The starting design is an antibody Fv modelled against a bacterial YCII-related domain-containing protein, where it sits across a patch of helices and loops, with the heavy chain making most of the contacts. All the structures and binding effects here are model predictions, and experiments might show something different.

Target sequence: MPTFITIGYGDEAGYRRLSDERKRAAHARDDELSASGARIGRAGDPIQVRNPDGAGVRVEPGPFLRSTLPIAGFAVIEAEDLDTAIERVSHTPCAMAHGVVEVWPLLP

Starting design: VH: QVQLVQSGAEVKKPGSSVKVSCKASGGTFSYDVVSWVRQAPGQGLEYLGEVGLIFGFTNYNKKFKGRVTITADKSTSTAYMELSSLRSEDTAVYYCARDGSDTEDENGAMSYWGQGTMVTVSS VL: DVVMTQSPLSLPVTLGQPASISCRSSQSLVDDDGDTFLNWFQQRPGQSPRRLIYKVSNRVSGVPDRFSGSGSGTDFTLKISRVEAEDVGVYYCMQFLELLLTFGQGTKLEIK

Predicted complex (target, then binder):
Amino acid sequence: MPTFITIGYGDEAGYRRLSDERKRAAHARDDELSASGARIGRAGDPIQVRNPDGAGVRVEPGPFLRSTLPIAGFAVIEAEDLDTAIERVSHTPCAMAHGVVEVWPLLP
Amino acid sequence: QVQLVQSGAEVKKPGSSVKVSCKASGGTFSYDVVSWVRQAPGQGLEYLGEVGLIFGFTNYNKKFKGRVTITADKSTSTAYMELSSLRSEDTAVYYCARDGSDTEDENGAMSYWGQGTMVTVSS
Amino acid sequence: DVVMTQSPLSLPVTLGQPASISCRSSQSLVDDDGDTFLNWFQQRPGQSPRRLIYKVSNRVSGVPDRFSGSGSGTDFTLKISRVEAEDVGVYYCMQFLELLLTFGQGTKLEIK
């Protein structure tokens, strides 16, 4: 079964503005994903690592990727195809709360 | 029934730190926003910041830049606010407030409030 | 930052008479779905604040029907149709459209 890596970008203000019904639906979708065996985690603080030519490790705090919304979390999900993966994440907190969920197929 | 119970009153010296706790009972803690608001004697409400538990983000009022740290512990359903480098003007009642994401009210920002914690900063 | 401005800051009222409190925001509180993100809170003497009105005009369960909210965009009003002794306290508007939630200065309602 194909594997997908998802990246959730969160909008805290957008989440706060959701109706309580929509918040409950988003919570329930996350719970369903976890119960089905998806690996879901919140993003910690990123660190950039460089070691050109193996000549010395350099470490820099902060993300390398730039986005208008911060990364909230990651998931590893299994789905039959991309359309199914999209459906499974379409009602998660990031997707519902005016944020974004990127769905990345993990290639063999 | 949702209740927020805060830690007891504190008397602090200038330059020290205070950490106030806010324990939630009832409702679902893991998906809520917990905000911190203070009120100096005879003054209005002043927003300090928040921790959103769905995404794990913190947001702070820039007025307190670097002095406020807000955290939460899901396992104990407790939020914390730490204010460092205390000054006499930090004397206030500190409240936690929780959104009502599991209530029947539409969009329940700051639906439930703790009893307040008096922090007195004096020499 | 969204600035919230209340008037009056002090409101002495005779028991049984109406009261009206104005709140104005420095920018529209309407989101792209057409909802307006303004709440009203009451703080009785010696008590924690409590929410009275959410999203401009919706009364929280248990709040008496003498309290009503109205307004749109940037101008909002909280009305008490007949003031009772238990209504003494400070009233705050708050916006929650933008992060860094902001309160008005408060309106102290007193019985004269």
């Amino acid at each position: 079964m194909p594997t997908f890596i998802t990246i959730g970008y969160g909008d805290e203000a957008g989440y706060r503005r959701l109706s309580d019904e929509r918040k409950r639906a988003a919570h329930a979708r996350d719970d369903e994903l976890s119960a089905s065996g998806a690996r879901i985690g919140r993003a910690g603080d990123p660190i950039q690592v460089r070691n050109p030519d193996g000549a010395g490790v350099r470490v820099e705090p902060g993300p390398f990727l730039r986005s208008t919304l911060p990364i909230a979390g990651f998931a590893v999900i299994e789905a039959e195809d991309l359309d199914t993966a999209i459906e499974r994440v379409s009602h998660t907190p990031c997707a519902m709360a005016h944020g974004v969920v990127e769905v990345w197929p993990l290639l063999p | 029934q949702v209740q927020l119970v805060q830690s007891g009153a504190e008397v602090k010296k200038p330059g020290s730190s205070v950490k106030v706790s806010c324990k939630a009972s009832g409702g679902t803690f893991s998906y809520d926003v917990v905000s911190w608001v203070r009120q100096a004697p005879g003054q209005g409400l002043e927003y300090l910041g928040e921790v959103g538990l769905i995404f794990g983000f913190t947001n702070y009022n820039k007025k307190f830049k670097g002095r406020v740290t807000i955290t939460a512990d899901k396992s104990t359903s407790t939020a914390y606010m730490e204010l460092s480098s205390l000054r006499s003007e930090d004397t206030a009642v500190y409240y936690c407030a929780r959104d009502g994401s599991d209530t029947e009210d539409e969009n329940g920002a700051m639906s439930y409030w703790g009893q307040g914690t008096m922090v007195t900063v004096s020499s | 930052d969204v600035v919230m401005t209340q008037s009056p800051l002090s409101l002495p009222v005779t028991l049984g008479q109406p009261a009206s409190i104005s709140c104005r925001s420095s920018q529209s509180l309407v989101d792209d779905d057409g909802d307006t993100f303004l709440n009203w809170f009451q703080q009785r003497p010696g008590q924690s604040p409590r929410r009275l009105i959410y999203k401009v005009s919706n009364r929280v369960s248990g709040v008496p029907d003498r309290f009503s909210g109205s307004g749109s965009g940037t101008d909002f009003t909280l009305k008490i149709s007949r003031v009772e002794a238990e209504d003494v306290g400070v009233y705050y508007c708050m916006q929650f459209l933008e992060l860094l939630l902001t309160f008005g200065q408060g309106t102290k309602l007193e019985i004269k």

Binder residues carry H: or L: for the heavy or light chain, and target residues have no prefix. Numbering is sequential along each chain, without an antibody scheme.

In CDR-H2, H:I54, H:F55 and H:F57 cover a surface that includes Y15, A72 and P93. The target's R16 forms salt bridges with H:E50 and H:D99, while its neighbor R17 pairs with L:D31 and lies against L:F37 and L:L97. Each design below is compared with the parent sequence, meaning the best one up to that point.

The first design carries L:L99Y, in CDR-L3, where the leucine rests on E12 and A13. Predicted binding is essentially unchanged, so the leucine stays. The tyrosine only grazes A13 and R16, which suggests that the larger ring finds no snug site and that the leucine's packing is not critical.

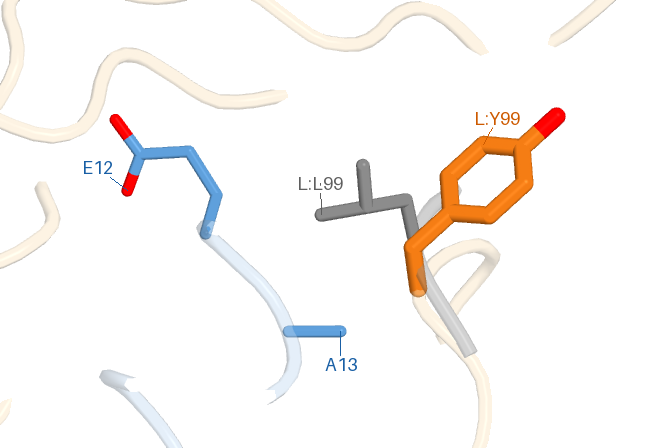
L:L99Y beside E12 and A13, with the old side chain in gray, the new one in orange and target residues in blue. Each close-up shows one of several predicted models, with close polar atoms joined by dashes; the discussion ignores those that don't recur across predictions.

H:Y31T changes a CDR-H1 tyrosine that lies against H27, hydrogen bonds to the target's D31 and uses its backbone to bond with Y15. The design ranks level with the parent sequence and is set aside. Threonine keeps only the packing with H27, so the tyrosine's hydrogen bonds appear to add little overall.

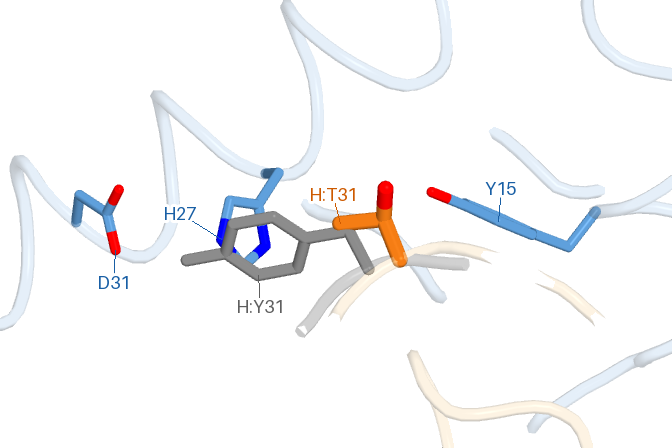
H:Y31T with the target's Y15, H27 and D31.

In CDR-H3, H:A109V enlarges an alanine that is just within reach of R16. This design is predicted to bind better and becomes the parent sequence. The valine sits against R16, and the framework residue H:Y47 gains a hydrogen bond to the same arginine. The extra methyl groups probably fill space beside R16 and help hold it among its polar partners.

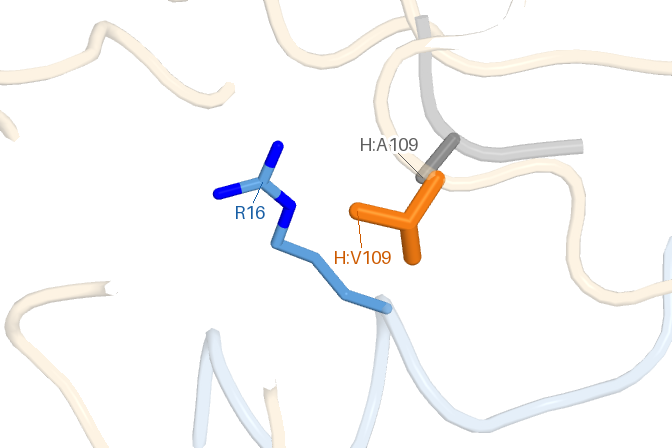
H:A109V next to the target's R16.

H:F55N puts a small amide in place of the CDR-H2 ring that contacts G10, D11, E12, A72, P93 and C94. The predicted effect is strongly negative, and the mutation is dropped. The variant cannot be placed reliably on the target, so there are no new contacts to interpret. A reasonable inference is that phenylalanine anchors the loop by spanning several stretches of the target with a broad nonpolar face, which asparagine lacks.

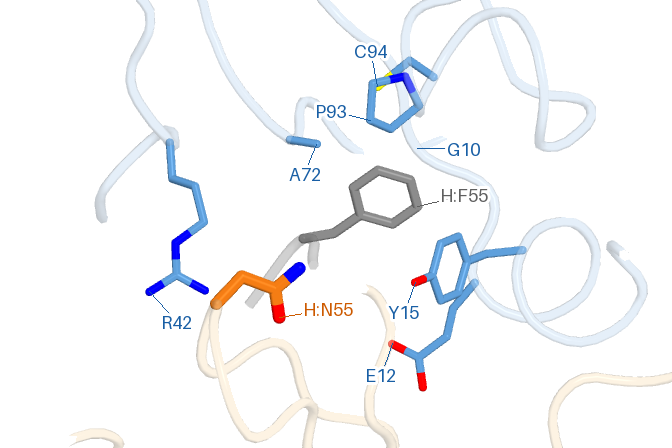
H:F55N laid onto the pose of the parent sequence, with the target's G10, E12, Y15, R42, A72, P93 and C94.

H:F57N makes the same exchange at the nearby phenylalanine, which touches G10, E12, P70, I71 and A72. It ranks lower, leaving the parent sequence as it is. Asparagine reaches only P70. A close approach between the negative charges of H:E50 and E12 also disappears, but any relief seems to be outweighed by the lost packing.

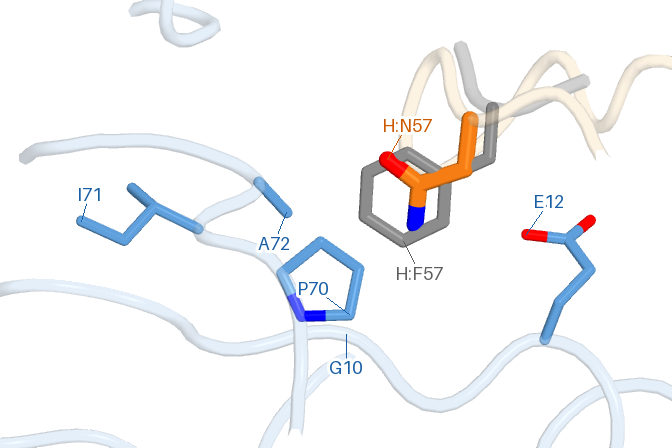
H:F57N among the target's G10, E12, P70, I71 and A72.

H:I54M swaps a branched side chain for a longer, flexible one where CDR-H2 meets Y15, H27 and P93. The predicted effect is neutral, and the mutation is not kept. Methionine touches the same residues, and H:E50 again ceases to crowd E12. Apparently one nonpolar side chain serves about as well as the other here.

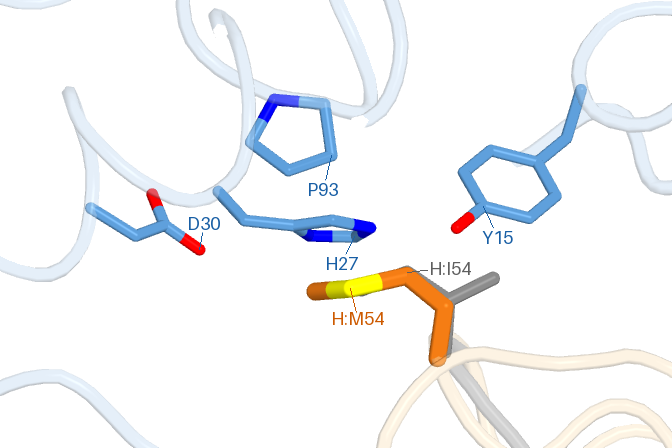
H:I54M with the target's Y15, H27, D30 and P93.

Next door, H:L53V shortens a leucine whose backbone hydrogen bonds to R42, on a target strand. The design comes out behind in the prediction, so leucine remains. Valine makes only glancing contact with R42. H:I54 also loses P93 and H:F55 loses E12, although the H:E50 repulsion with E12 eases. Branching close to the backbone may shift the loop and unsettle its neighbors.

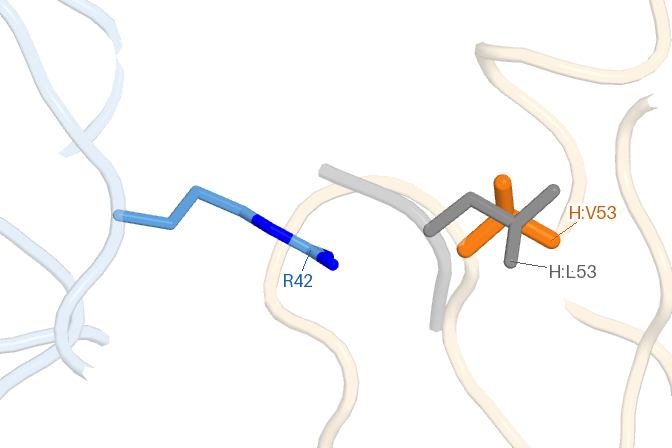
H:L53V beside the target's R42.

H:F57W places a larger aromatic ring where phenylalanine meets G10, E12, P70, I71 and A72. It is predicted to bind worse and is not carried forward. Tryptophan picks up D11 but gives up I71, and H:F55 comes away from P93. Taken with the asparagine result, this suggests a site sized for phenylalanine, where a smaller residue covers too little and a larger one disturbs the adjacent ring.

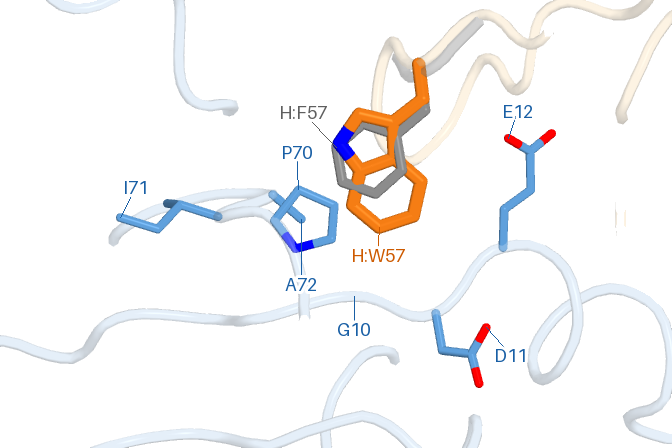
H:F57W with the target's G10, D11, E12, P70, I71 and A72.

H:I54T brings a hydroxyl to the spot where isoleucine lies against Y15, H27 and P93. This design ranks higher, and the mutation joins H:A109V in the parent sequence. Threonine preserves that packing and adds hydrogen bonds to Y15 and H27. Both target rings carry polar groups, so the likely advantage is that threonine can pair with them, which neither isoleucine nor methionine does.

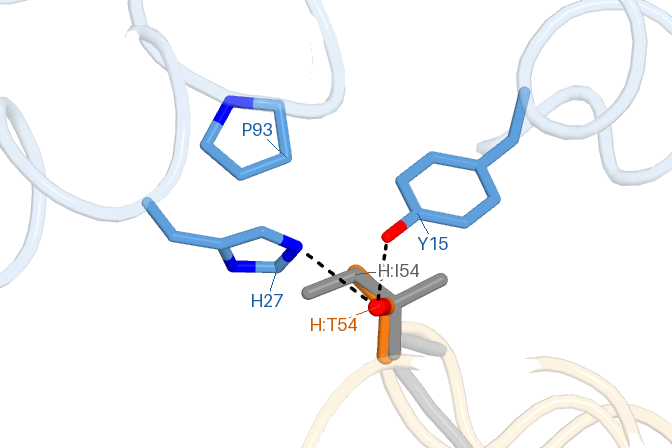
H:I54T among the target's Y15, H27 and P93.

In CDR-H1, H:V33R replaces a valine touching Y15 and R16 with a long, positively charged side chain. The design falls far behind in the prediction, and valine stays. The arginine forms a salt bridge with E12 but also brings its charge close to R16. That residue loses its hydrogen bonds to H:S35 and H:Y47, and the H:Y31 backbone lets go of Y15. New contacts from H:F57, L:F96 and L:L99 do not make up the difference. Most likely, disrupting the site around R16 costs much more than the salt bridge returns.

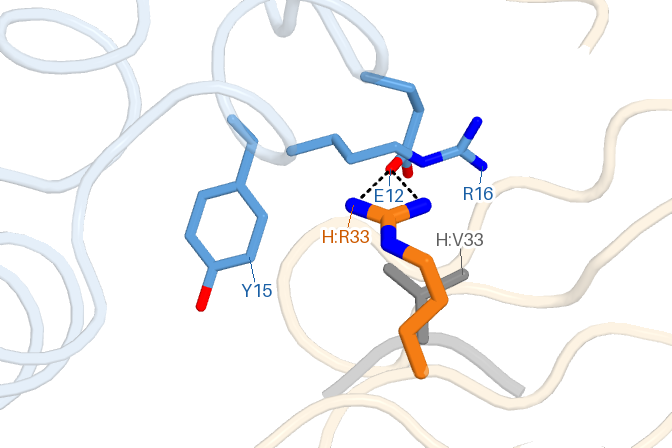
H:V33R with the target's E12, Y15 and R16.

H:L53Y puts an aromatic ring on the position that bonds to R42 through its backbone. The predicted effect is negative, so the parent sequence keeps leucine. This time the backbone bond survives, and the contacts do not explain the drop. Since valine and tyrosine both rank lower, leucine's shape may matter to the loop in a way that goes beyond that bond.

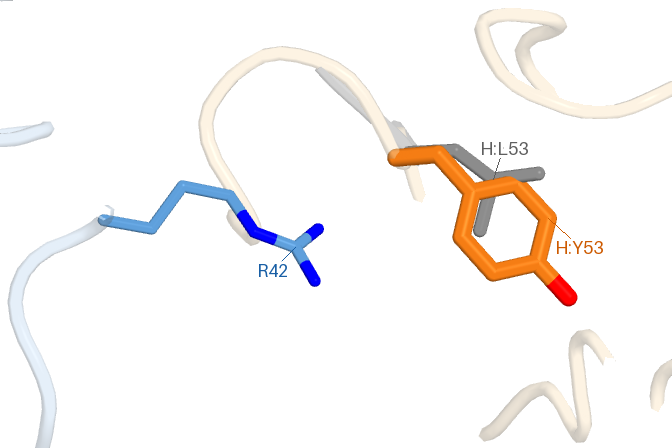
H:L53Y beside the target's R42.

In CDR-L1, L:F37Y adds a hydroxyl to a ring that rests against R17. The ranking hardly moves, and phenylalanine is retained. Tyrosine lies against R17 as well, with no sign that its hydroxyl finds a partner on the target.

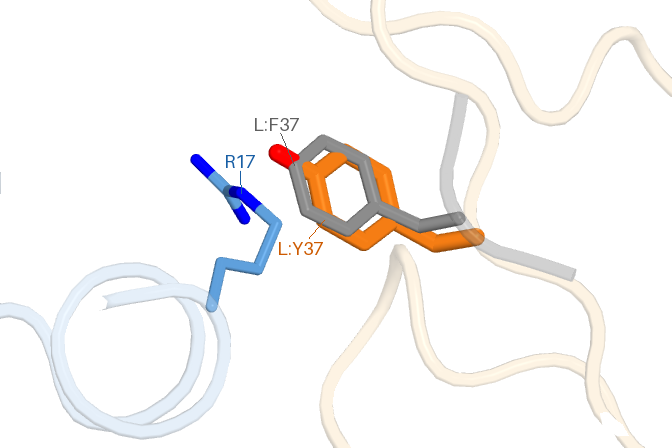
L:F37Y next to the target's R17.

H:Y31N alters the CDR-H1 tyrosine, which in the current parent sequence touches H27 and bonds to Y15 through its backbone. The design is predicted to bind about equally well and is not adopted. Asparagine keeps those contacts and adds a hydrogen bond to H27. With threonine also neutral, this position seems tolerant, perhaps because a bond made here merely replaces one to water.

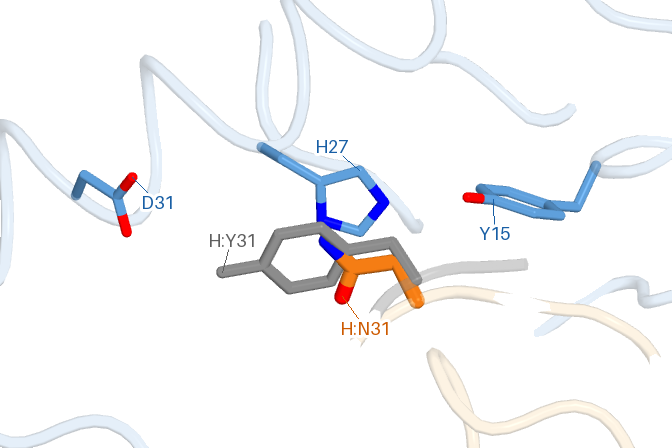
H:Y31N with the target's Y15, H27 and D31.

H:E106D shortens an acidic CDR-H3 residue whose backbone hydrogen bonds to the backbone of D20. It comes out ahead in the prediction and is kept. Aspartate makes the same bond, while the H:N107 backbone gains a hydrogen bond to K23 and L:F96 comes into contact with R17. The benefit therefore looks indirect, with the shorter side chain possibly favoring a loop shape that seats other residues better.

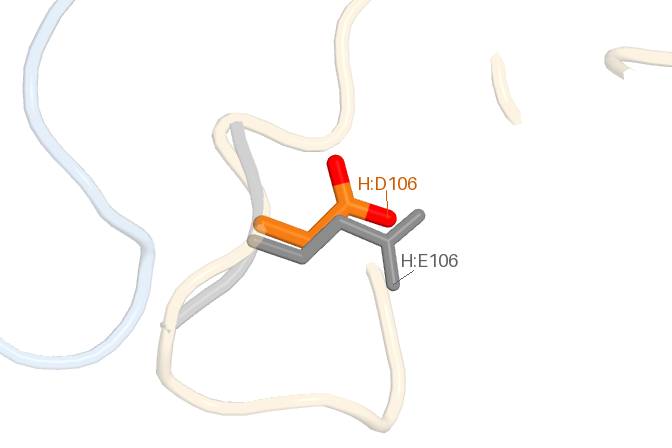
H:E106D in close-up, with no target residue near enough to be drawn.

The best design overall is H:A109V + H:I54T + H:E106D. It is predicted to bind far better than the starting design, and its interface is modelled with confidence.

Final design: VH: QVQLVQSGAEVKKPGSSVKVSCKASGGTFSYDVVSWVRQAPGQGLEYLGEVGLTFGFTNYNKKFKGRVTITADKSTSTAYMELSSLRSEDTAVYYCARDGSDTEDDNGVMSYWGQGTMVTVSS VL: DVVMTQSPLSLPVTLGQPASISCRSSQSLVDDDGDTFLNWFQQRPGQSPRRLIYKVSNRVSGVPDRFSGSGSGTDFTLKISRVEAEDVGVYYCMQFLELLLTFGQGTKLEIK

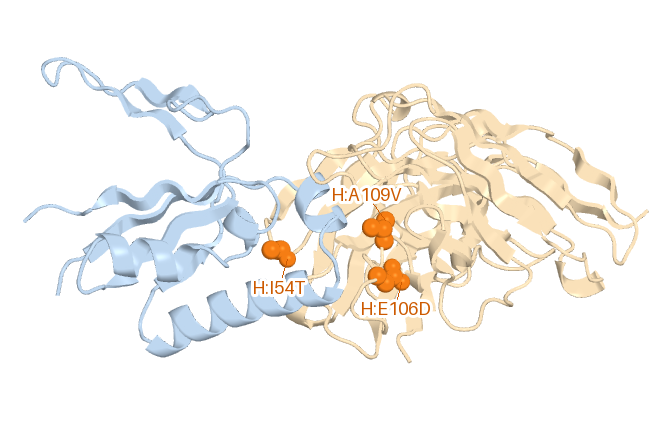
The whole final complex, with the target in pale blue, the binder in pale orange and the side chains of H:A109V + H:I54T + H:E106D as orange spheres.

For this target, the predictions favor a binder that encloses R16 with acidic partners at H:E50 and H:D99, hydroxyls at H:S35 and H:Y47, and compact nonpolar side chains at H:V33 and H:V109. The light chain meets R17 in a similar way, with the charge of L:D31 and packing from L:F37, L:F96 and L:L97. The roles of these acids and hydroxyls are read from the modelled contacts alone, since none of them is mutated here.

In CDR-H2, the predictions favor phenylalanine at both H:55 and H:57, leucine at H:53, and a small hydroxyl-bearing residue, threonine, at H:54 to pair with Y15 and H27. In CDR-H3 they prefer aspartate to glutamate at H:106, where the loop runs along the target's backbone. H:31, L:37 and L:99 accept the substitutions tried without a predicted gain. The things to avoid are a long, positive side chain beside R16, a small polar residue in place of either CDR-H2 phenylalanine, a bulkier ring at H:57, and valine or tyrosine at H:53.